# Designing a helical minibinder against a tryptophan-bearing, cysteine-rich loop

A tryptophan near the end of the target chain is the most distinctive residue of this site. It sits in a loop crowded with cysteines and prolines, and its broad, mostly nonpolar ring gives a binder something to pack against. The target is a protein annotated as "Bacteriocin-protection, YdeI or OmpD-Associated"; the sequence shown may be only one domain of it.

Target sequence: MTKREISGGMVHELPEDLKKALIAHPEALETWEDITPLARNEWICWVESAKKIATRNKRINWGCESLSEGKRRPCCWPGCPHR

The binder is an 84-residue minibinder built from three helices.

Starting binder sequence: SEEEEKRKVKRAFKLMNRFMVDFYDYMGEEDDSEEERRKKKKKARKSYKRARKYADKLHKEYPDNEIVQEFIEVFNRKEPYMNQ

Co-folded model of the target and the binder:
Amino acid sequence: MTKREISGGMVHELPEDLKKALIAHPEALETWEDITPLARNEWICWVESAKKIATRNKRINWGCESLSEGKRRPCCWPGCPHR
Amino acid sequence: SEEEEKRKVKRAFKLMNRFMVDFYDYMGEEDDSEEERRKKKKKARKSYKRARKYADKLHKEYPDNEIVQEFIEVFNRKEPYMNQ
Repeated sequence: MTKREISGGMVHELPEDLKKALIAHPEALETWEDITPLARNEWICWVESAKKIATRNKRINWGCESLSEGKRRPCCWPGCPHR
Repeated sequence: SEEEEKRKVKRAFKLMNRFMVDFYDYMGEEDDSEEERRKKKKKARKSYKRARKYADKLHKEYPDNEIVQEFIEVFNRKEPYMNQ
């Protein structure tokens, strides 16, 4: 297994709760390892922007489900152009 | 040089990351008051303009750089929300 290396250390750290969820969902982790560093950063930013823990957990669960379906970027809000 | 290109891409990524934080902060909160949403939108628009300007410059300078191409694609997708 190889780490996803992103140049210059500019990548946000993968938060532990999201990391654990990805490990628990092999199909989501497979997509996660295949998408671009920028796409991973979008998922992390979306998860981390939640102010409430309940919202954060919902985003993590929705993210794992979406990634398992092969979706490569977050698009879970009303009016998102990539629904 | 290759080193210079990498430094510029790293800076562009930093600006893009600030925009992404501000963008998802604006788009994601359901409990915000109207005033809070206006402040978040203004912040996201400011970070968008700065990040987009730099990325556009880099795209002209390094048109074949795939990371920069991806930045432009993301900016294009999110631009309508910044003009609302």

The tryptophan is Trp77 of the target. Beside its loop lies a helix carrying Leu38, Asn41, Glu42, Cys45 and Trp46, and basic residues (Lys51, Lys52, Arg59, Arg73) surround the site. The binder's helix 1 crossed this surface, while its helix 3 reached Thr36, Leu38 and Arg73.

Nothing here was measured in a laboratory: the structures were computed, and each effect was called from a prediction model's own score for the interface. Each variant below was compared with the incumbent, the best design up to that point.

## 1. Asp25 and Tyr81

The first variant put alanine in place of Asp25 on helix 1 and phenylalanine in place of Tyr81 on helix 3. By the score it was level with the incumbent, which stayed.

Residue 25 only grazed the target's Ser49, before and after. Tyr81 had hydrogen-bonded to the backbone of the target's Gly79 and packed against Gly79 and Pro81; Phe81 packed on Trp77 instead. The retained aromatic ring may have offset the lost hydrogen bond.

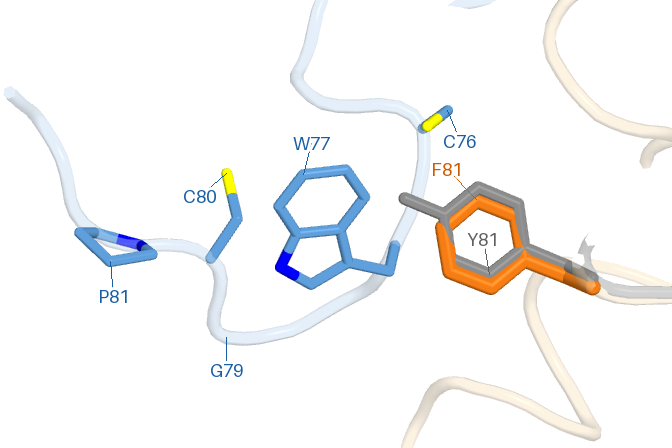
Close-up of phenylalanine (orange) in place of Tyr81 (gray), with target residues Cys76, Trp77, Gly79, Cys80 and Pro81 in blue. Throughout, dashed lines are the polar contacts of just the one model drawn; only those that persist from model to model count as bonds in the text.

## 2. Tyr24 and Arg77

Here leucine stood in place of Tyr24 on helix 1, and threonine in place of Arg77 on helix 3. The variant was predicted to impair binding, so the incumbent stayed.

Tyr24 had packed against the target's Glu42, Cys45, Trp46, Pro74 and Trp77, while its own backbone hydrogen-bonded to Ser49. Arg77 had sat near the target's Arg73, a pairing of like charges. The variant's pose was too uncertain to compare contacts. Leucine's lack of an aromatic ring may have contributed, but the two mutations were not separated.

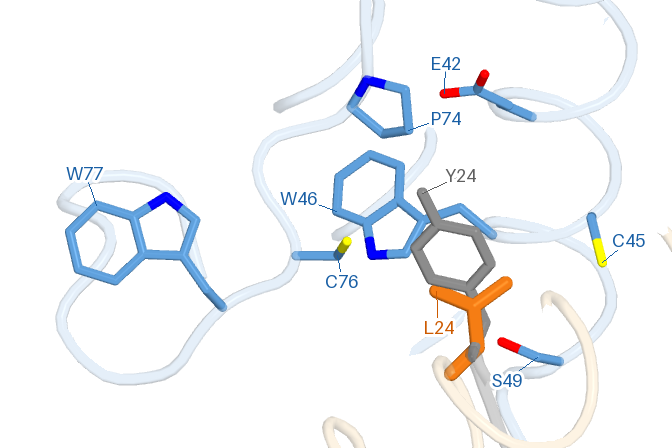
Close-up of leucine in place of Tyr24, with target residues Glu42, Cys45, Trp46, Ser49, Pro74, Cys76 and Trp77.

## 3. Lys14, Phe23 and Glu29

This variant carried aspartate in place of Lys14, methionine in place of Phe23 and leucine in place of Glu29. It came out behind in the prediction and was dropped.

Lys14 had no steady partner, and Asp14 made only slight contact with the target's Val11. Residue 23 packed on Trp77 either way. Glu29, in the loop after helix 1, had lain loosely near Ser49, Ala50, Lys51 and Arg59 of the target; Leu29 kept only a weak touch on Arg59. Elsewhere, the binder's Met20 lost Leu38 and Asn41. Removing a negative charge near basic Lys51 and Arg59 was one plausible cost.

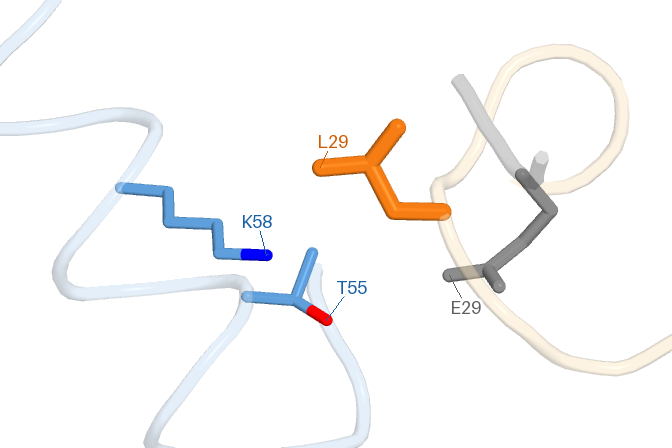
Close-up of leucine in place of Glu29, the old binder laid onto the new pose, with target residues Thr55 and Lys58.

## 4. Met27, Glu70 and Phe71

Three mutations came together: valine in place of Met27, arginine in place of Glu70 and isoleucine in place of Phe71. The variant was far inferior by the score, and the incumbent stayed.

Before the change, Met27 packed on the target's Trp77 and Phe71 on its Leu38. Glu70, on helix 3, hydrogen-bonded to Thr36, packed on Thr36 and Leu38, and formed a salt bridge with Arg73. No trustworthy pose emerged to show what replaced these contacts. Arginine would place positive charge near the positive Arg73, a likely penalty, though not an isolated one.

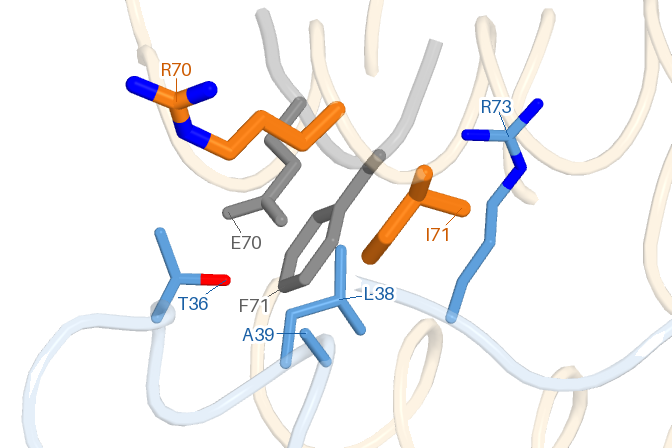
Close-up of arginine in place of Glu70 and isoleucine in place of Phe71, with target residues Thr36, Leu38, Ala39 and Arg73.

## 5. Asn17, Asp56 and Phe71

The next variant placed aspartate at Asn17, glutamate at Asp56 and leucine at Phe71. Its score was essentially unchanged, and the incumbent was kept.

Asp17, on helix 1, preserved the hydrogen bonds to the target's His12 and Asn41, while its packing moved from His12 to Val11. Residue 56, on helix 2, had no steady target contact in either form. Leu71 still packed on Leu38. The replacements at 17 and 71 kept their polar and nonpolar character, respectively, which fits the small effect.

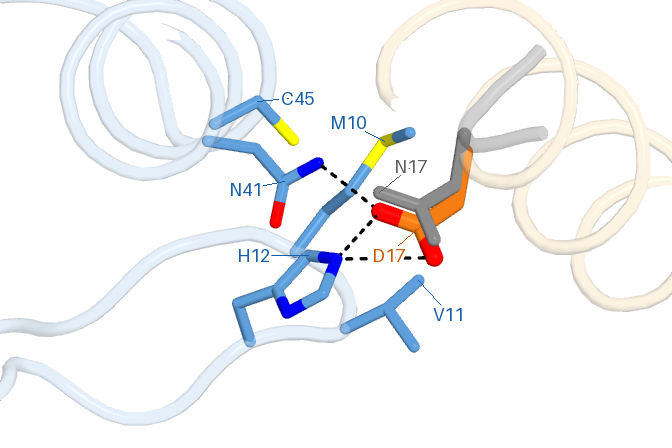
Close-up of aspartate in place of Asn17, with target residues Met10, Val11, His12, Asn41 and Cys45.

## 6. Met20, Val21 and Asp25

Helix 1 received phenylalanine in place of Met20, leucine in place of Val21 and serine in place of Asp25. The variant came out far ahead in the prediction and became the new incumbent.

Phe20 packed on the target's Leu38, Glu42 and Cys45, giving up Met20's contact with Asn41. Leu21 now packed on Cys45, which Val21 had only brushed. Ser25, like Asp25, made slight contact with Ser49. The binder's Phe13 also gained Val11, while Tyr24 lost Cys45. More nonpolar bulk at 20 and 21 probably suited this surface, but the three mutations cannot be credited separately.

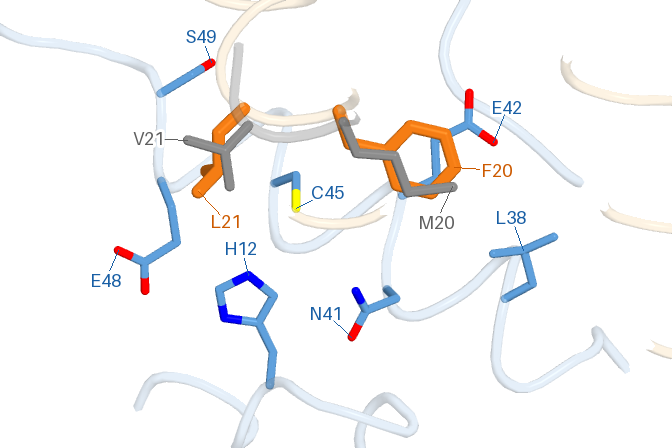
Close-up of phenylalanine in place of Met20 and leucine in place of Val21, with target residues His12, Leu38, Asn41, Glu42, Cys45, Glu48 and Ser49.

## 7. Phe13, Glu70 and Arg77

This variant combined tryptophan in place of Phe13, histidine in place of Glu70 and aspartate in place of Arg77. It was predicted to impair binding severely, so the incumbent held.

Trp13 kept Phe13's packing on the target's Val11, Leu38 and Asn41 but lost Met10. His70 lost both the hydrogen bond to Thr36 and the salt bridge with Arg73, leaving a faint touch on Leu38. Asp77 formed its own salt bridge with Arg73. That new bridge evidently did not rescue the design; the loss of Glu70's negative charge may be part of the reason.

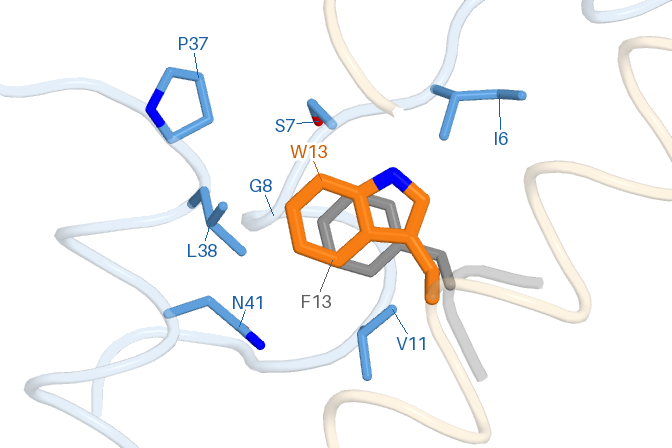
Close-up of tryptophan in place of Phe13, with target residues Ile6, Ser7, Gly8, Val11, Pro37, Leu38 and Asn41.

## 8. Lys14, Asn17 and Phe23

Helix 1 changed again, with leucine in place of Lys14, threonine in place of Asn17 and isoleucine in place of Phe23. Binding was predicted to improve, and the variant became the incumbent.

Leu14 packed on the target's Val11, where Lys14 had made only slight contact. Thr17 packed on Val11 and His12 and kept a hydrogen bond to Asn41, but lost the one to His12. Residue 23 had no steady contact before or after. Nearby, the binder's Glu29 gained a hydrogen bond to Thr55 and Met27 gained packing on Cys76. A nonpolar side chain against Val11 is a sensible partial explanation.

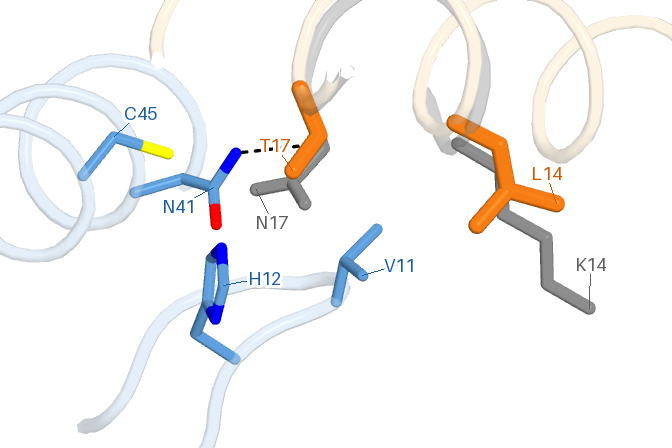
Close-up of threonine in place of Asn17 and leucine in place of Lys14, with target residues Val11, His12, Asn41 and Cys45.

## 9. Phe20, Leu21 and Ser25

Three positions returned to their starting residues: methionine in place of Phe20, valine in place of Leu21 and aspartate in place of Ser25. The variant was far inferior by the score and was not carried forward.

Met20 kept the target's Glu42 and Cys45 but lost Leu38. Val21 lost Leu21's packing on His12 and Cys45, retaining only weak contacts. Asp25 gained a salt bridge with Lys51, yet the binder's Tyr24 lost hydrogen bonds to Glu42 and to the backbone of Pro74. The smaller valine's reduced contact may have mattered more than the added charge pair.

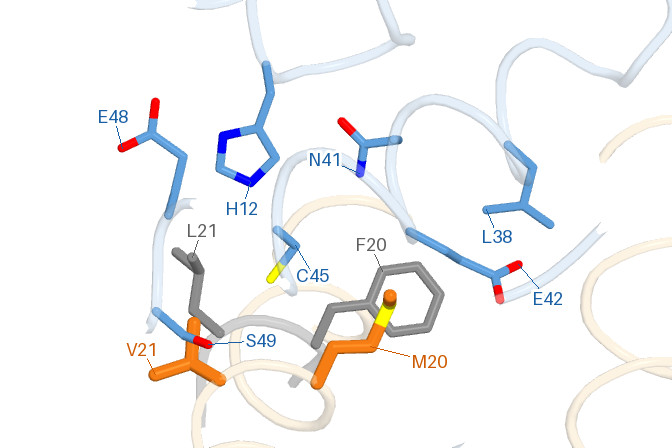
Close-up of methionine in place of Phe20 and valine in place of Leu21, with target residues His12, Leu38, Asn41, Glu42, Cys45, Glu48 and Ser49.

## 10. Glu29 and Glu70

Valine in place of Glu29 was paired with aspartate in place of Glu70. The prediction put this variant far behind, and the incumbent stayed.

By now Glu29 hydrogen-bonded to the target's Thr55 and to the backbone of Lys51, and packed on Thr55. Val29 had no steady contact. Asp70 kept the hydrogen bond to Thr36, the salt bridge with Arg73 and the packing on Leu38, losing only its packing on Thr36. Valine's side chain cannot hydrogen-bond, which probably hurt at position 29.

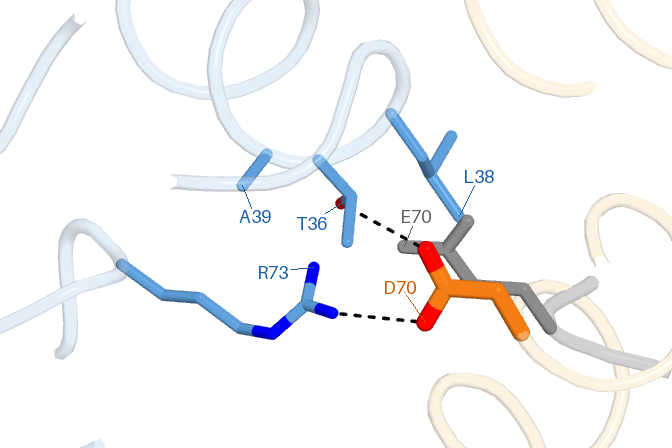
Close-up of aspartate in place of Glu70, with target residues Thr36, Leu38, Ala39 and Arg73.

## 11. Tyr24 and Tyr81

This variant had tryptophan in place of Tyr24 and lysine in place of Tyr81. It was predicted to impair binding by a large margin, leaving the incumbent in place.

Tyr24 had packed on the target's Glu42, Trp46 and Pro74, with side-chain hydrogen bonds to Glu42 and the backbone of Pro74, and a bond from its own backbone to Arg59. Trp24 packed on Cys45, Trp46, Pro74, Cys75 and Trp77 but kept none of those hydrogen bonds. Lys81 lost Tyr81's packing on Trp77. Extra aromatic surface at 24 apparently did not make up for the lost polar contacts.

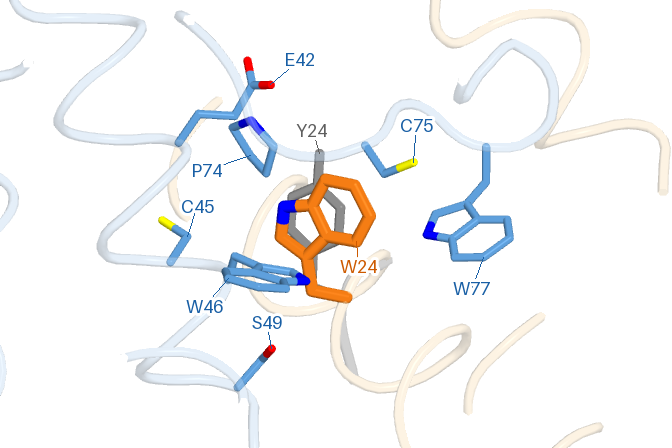
Close-up of tryptophan in place of Tyr24, with target residues Glu42, Cys45, Trp46, Ser49, Pro74, Cys75 and Trp77.

## 12. Met16 and Tyr81

Isoleucine replaced Met16 on helix 1, and glutamate replaced Tyr81. The result was a near tie, and the incumbent was retained.

Ile16 packed on the target's Leu38 just as Met16 had. Glu81 made only slight contact with Trp77, where Tyr81 had packed. Meanwhile, the binder's Glu29 gained packing on Lys51. The like-for-like nonpolar swap at 16 fits a small effect, while the tolerance of Glu81 is not clearly explained by the contacts.

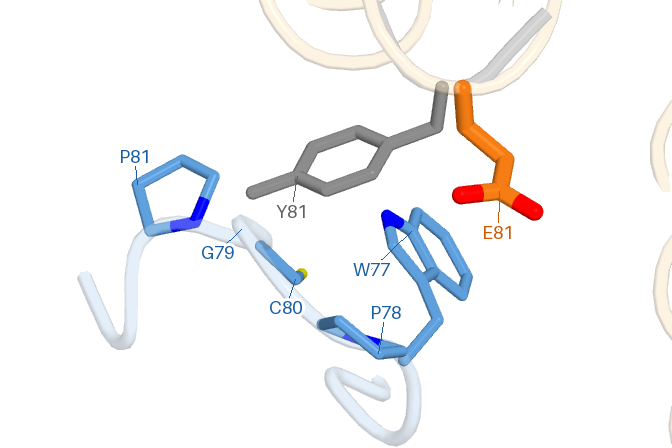
Close-up of glutamate in place of Tyr81, with target residues Trp77, Pro78, Gly79, Cys80 and Pro81.

## 13. Asp31, Lys40 and Glu70

The mutations were glutamate in place of Asp31, methionine in place of Lys40 and aspartate in place of Glu70. The variant came out far behind in the prediction, so it was set aside.

Glu31 preserved the salt bridge with the target's Lys52, and residue 40 had no steady contact in either form. Asp70 kept every contact Glu70 had made with Thr36, Leu38 and Arg73. The only loss was packing between the binder's Thr17 and Val11. These contacts do not explain so large a drop.

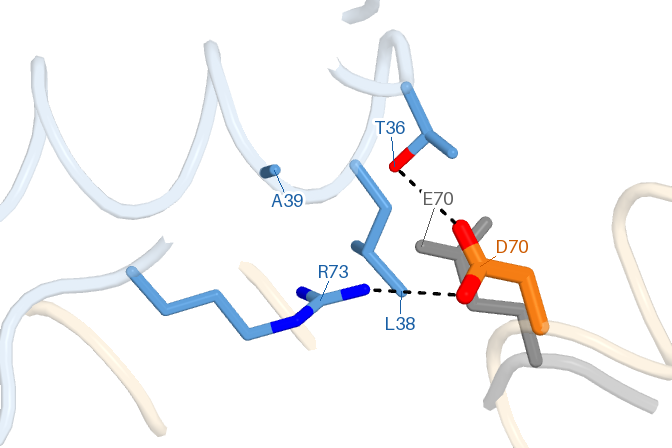
Close-up of aspartate in place of Glu70, in the variant that also changed Asp31 and Lys40, with target residues Thr36, Leu38, Ala39 and Arg73.

## 14. Glu29, Glu70 and Tyr81

Glycine took the place of Glu29, glutamine of Glu70 and valine of Tyr81. By the score this variant was greatly inferior, and the incumbent remained.

Gly29 lost the hydrogen bonds to the target's Thr55 and the Lys51 backbone. Gln70 lost both the hydrogen bond to Thr36 and the salt bridge with Arg73, with only weak contact left. Val81 still packed on Trp77. Glutamine is close to glutamate in size but uncharged, so the missing charge at 70 was a likely contributor, alongside the loss at 29.

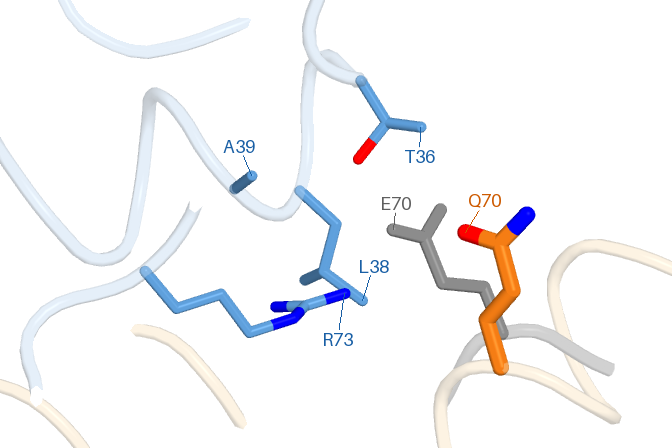
Close-up of glutamine in place of Glu70, with target residues Thr36, Leu38, Ala39 and Arg73.

## 15. Phe20, Lys40 and Lys49

This variant brought leucine in place of Phe20 and, on helix 2, leucine in place of Lys40 and arginine in place of Lys49. It was predicted to impair binding, and the incumbent stayed.

Leu20 kept the target's Glu42 and Cys45 but lost Leu38. Leu40 brushed Lys51, and Arg49 found no steady partner. The binder's Tyr24 lost its contacts with Glu42 and its hydrogen bond to the Pro74 backbone, despite gaining Cys45. Leucine's smaller, non-aromatic side chain may have filled the space at 20 less well.

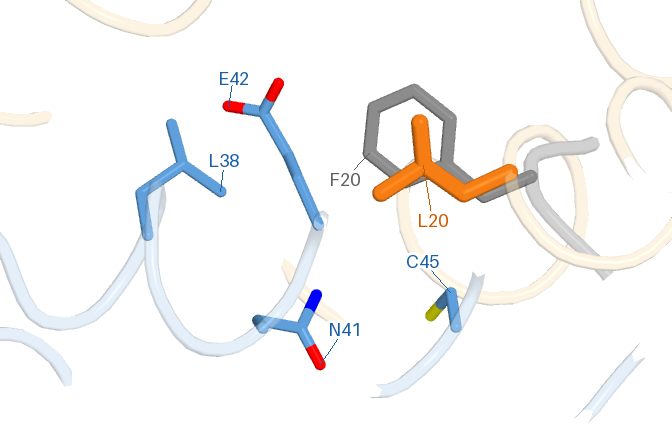
Close-up of leucine in place of Phe20, with target residues Leu38, Asn41, Glu42 and Cys45.

## 16. Phe71 and Phe75

On helix 3, methionine went in place of Phe71 and leucine in place of Phe75. The variant was superior by the score and became the incumbent.

Met71 touched the target's Leu38 only lightly, where Phe71 had packed on it, and residue 75 had no steady target contact before or after. The binder's Met16 also lost Leu38, while Glu29 gained packing on Lys51. The contacts do not account for the predicted gain.

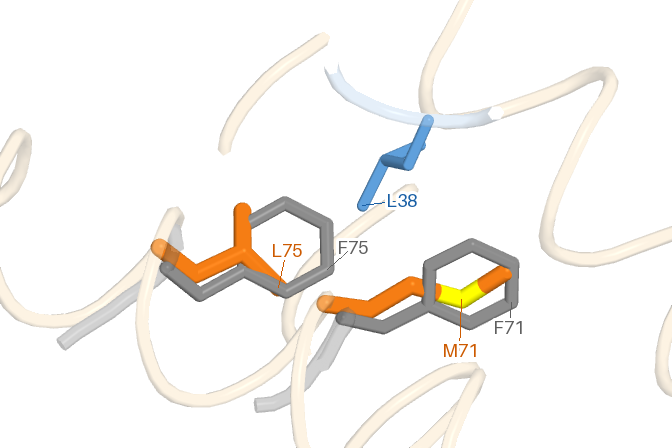
Close-up of methionine in place of Phe71 and leucine in place of Phe75, with target residue Leu38.

## 17. Phe13 and Phe20

Tyrosine in place of Phe13 was joined by methionine in place of Phe20. The variant came out behind in the prediction, and the incumbent was kept.

Tyr13 gained hydrogen bonds to the backbone of the target's Pro37 and Leu38 and packing on Met10, but lost Ile6. Met20 kept Phe20's contacts with Leu38, Glu42 and Cys45. The binder's Glu29 lost packing on Thr55. The contact changes were mixed and do not settle the cause; losing the aromatic ring at 20 is one possibility.

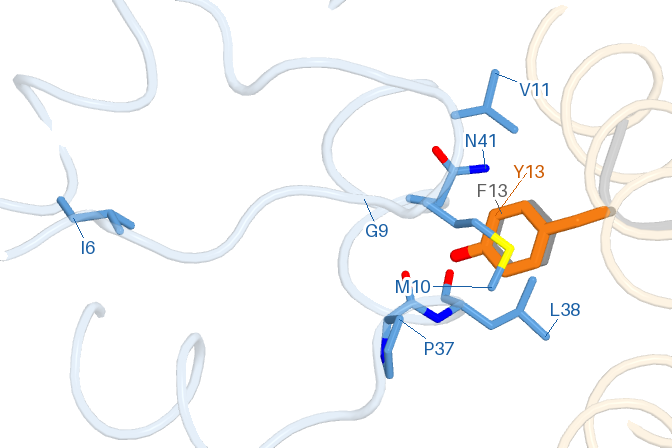
Close-up of tyrosine in place of Phe13, with target residues Ile6, Gly9, Met10, Val11, Pro37, Leu38 and Asn41.

## The final design

The best design overall was the variant from section 16. It differed from the start at eight positions: Leu14, Thr17, Phe20, Leu21, Ile23, Ser25, Met71 and Leu75. It was predicted to bind far better than the starting design, with a confidently modelled interface.

Final binder sequence: SEEEEKRKVKRAFLLMTRFFLDIYSYMGEEDDSEEERRKKKKKARKSYKRARKYADKLHKEYPDNEIVQEMIEVLNRKEPYMNQ

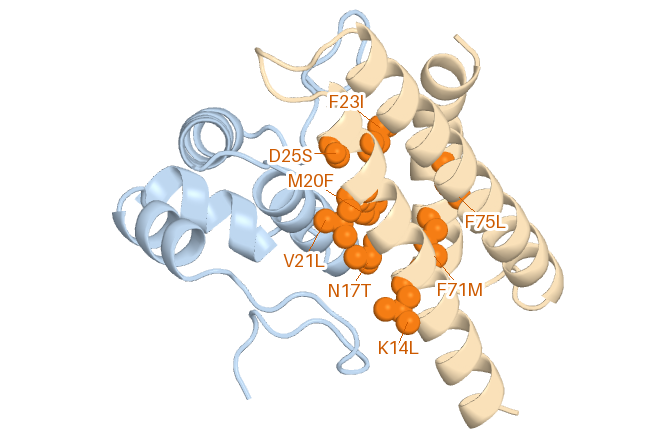
The whole final complex, with the target in pale blue, the binder in pale orange and the side chains that differ from the start as orange spheres.

## What this target wants from a binder

The predictions favor a nonpolar face on helix 1. Phenylalanine at 13 and 20 packs around the target's Leu38, and every variant that replaced either one fell behind, always with other mutations present. Leucine at 14 and 21 suits the nonpolar surface near Met10 and Cys45. At 17, a small polar residue such as threonine can keep a hydrogen bond to Asn41.

Tyrosine is favored at 24, where it combines aromatic packing with hydrogen bonding; the variants with leucine or tryptophan there both lost ground.

Negative charge belongs opposite the target's basic residues. Glu70 pairs with Arg73 and bonds to Thr36: arginine, histidine, aspartate and glutamine all appeared in much weaker predictions, though never alone. Even aspartate, which kept most contacts, is a risk. Glu29 is best left as it is near Lys51 and Thr55, since leucine, valine and glycine all accompanied losses.

Some positions look more forgiving. Position 81, beside Trp77, accepted phenylalanine or glutamate in variants that held level, and position 71 accepted leucine or methionine. The main things to avoid are positive charge beside Arg73, smaller side chains at 20 and 21, and trading away Glu70 or Glu29 for a contact elsewhere. Because the mutations came in groups, testing them singly would be the natural way to sharpen these lessons.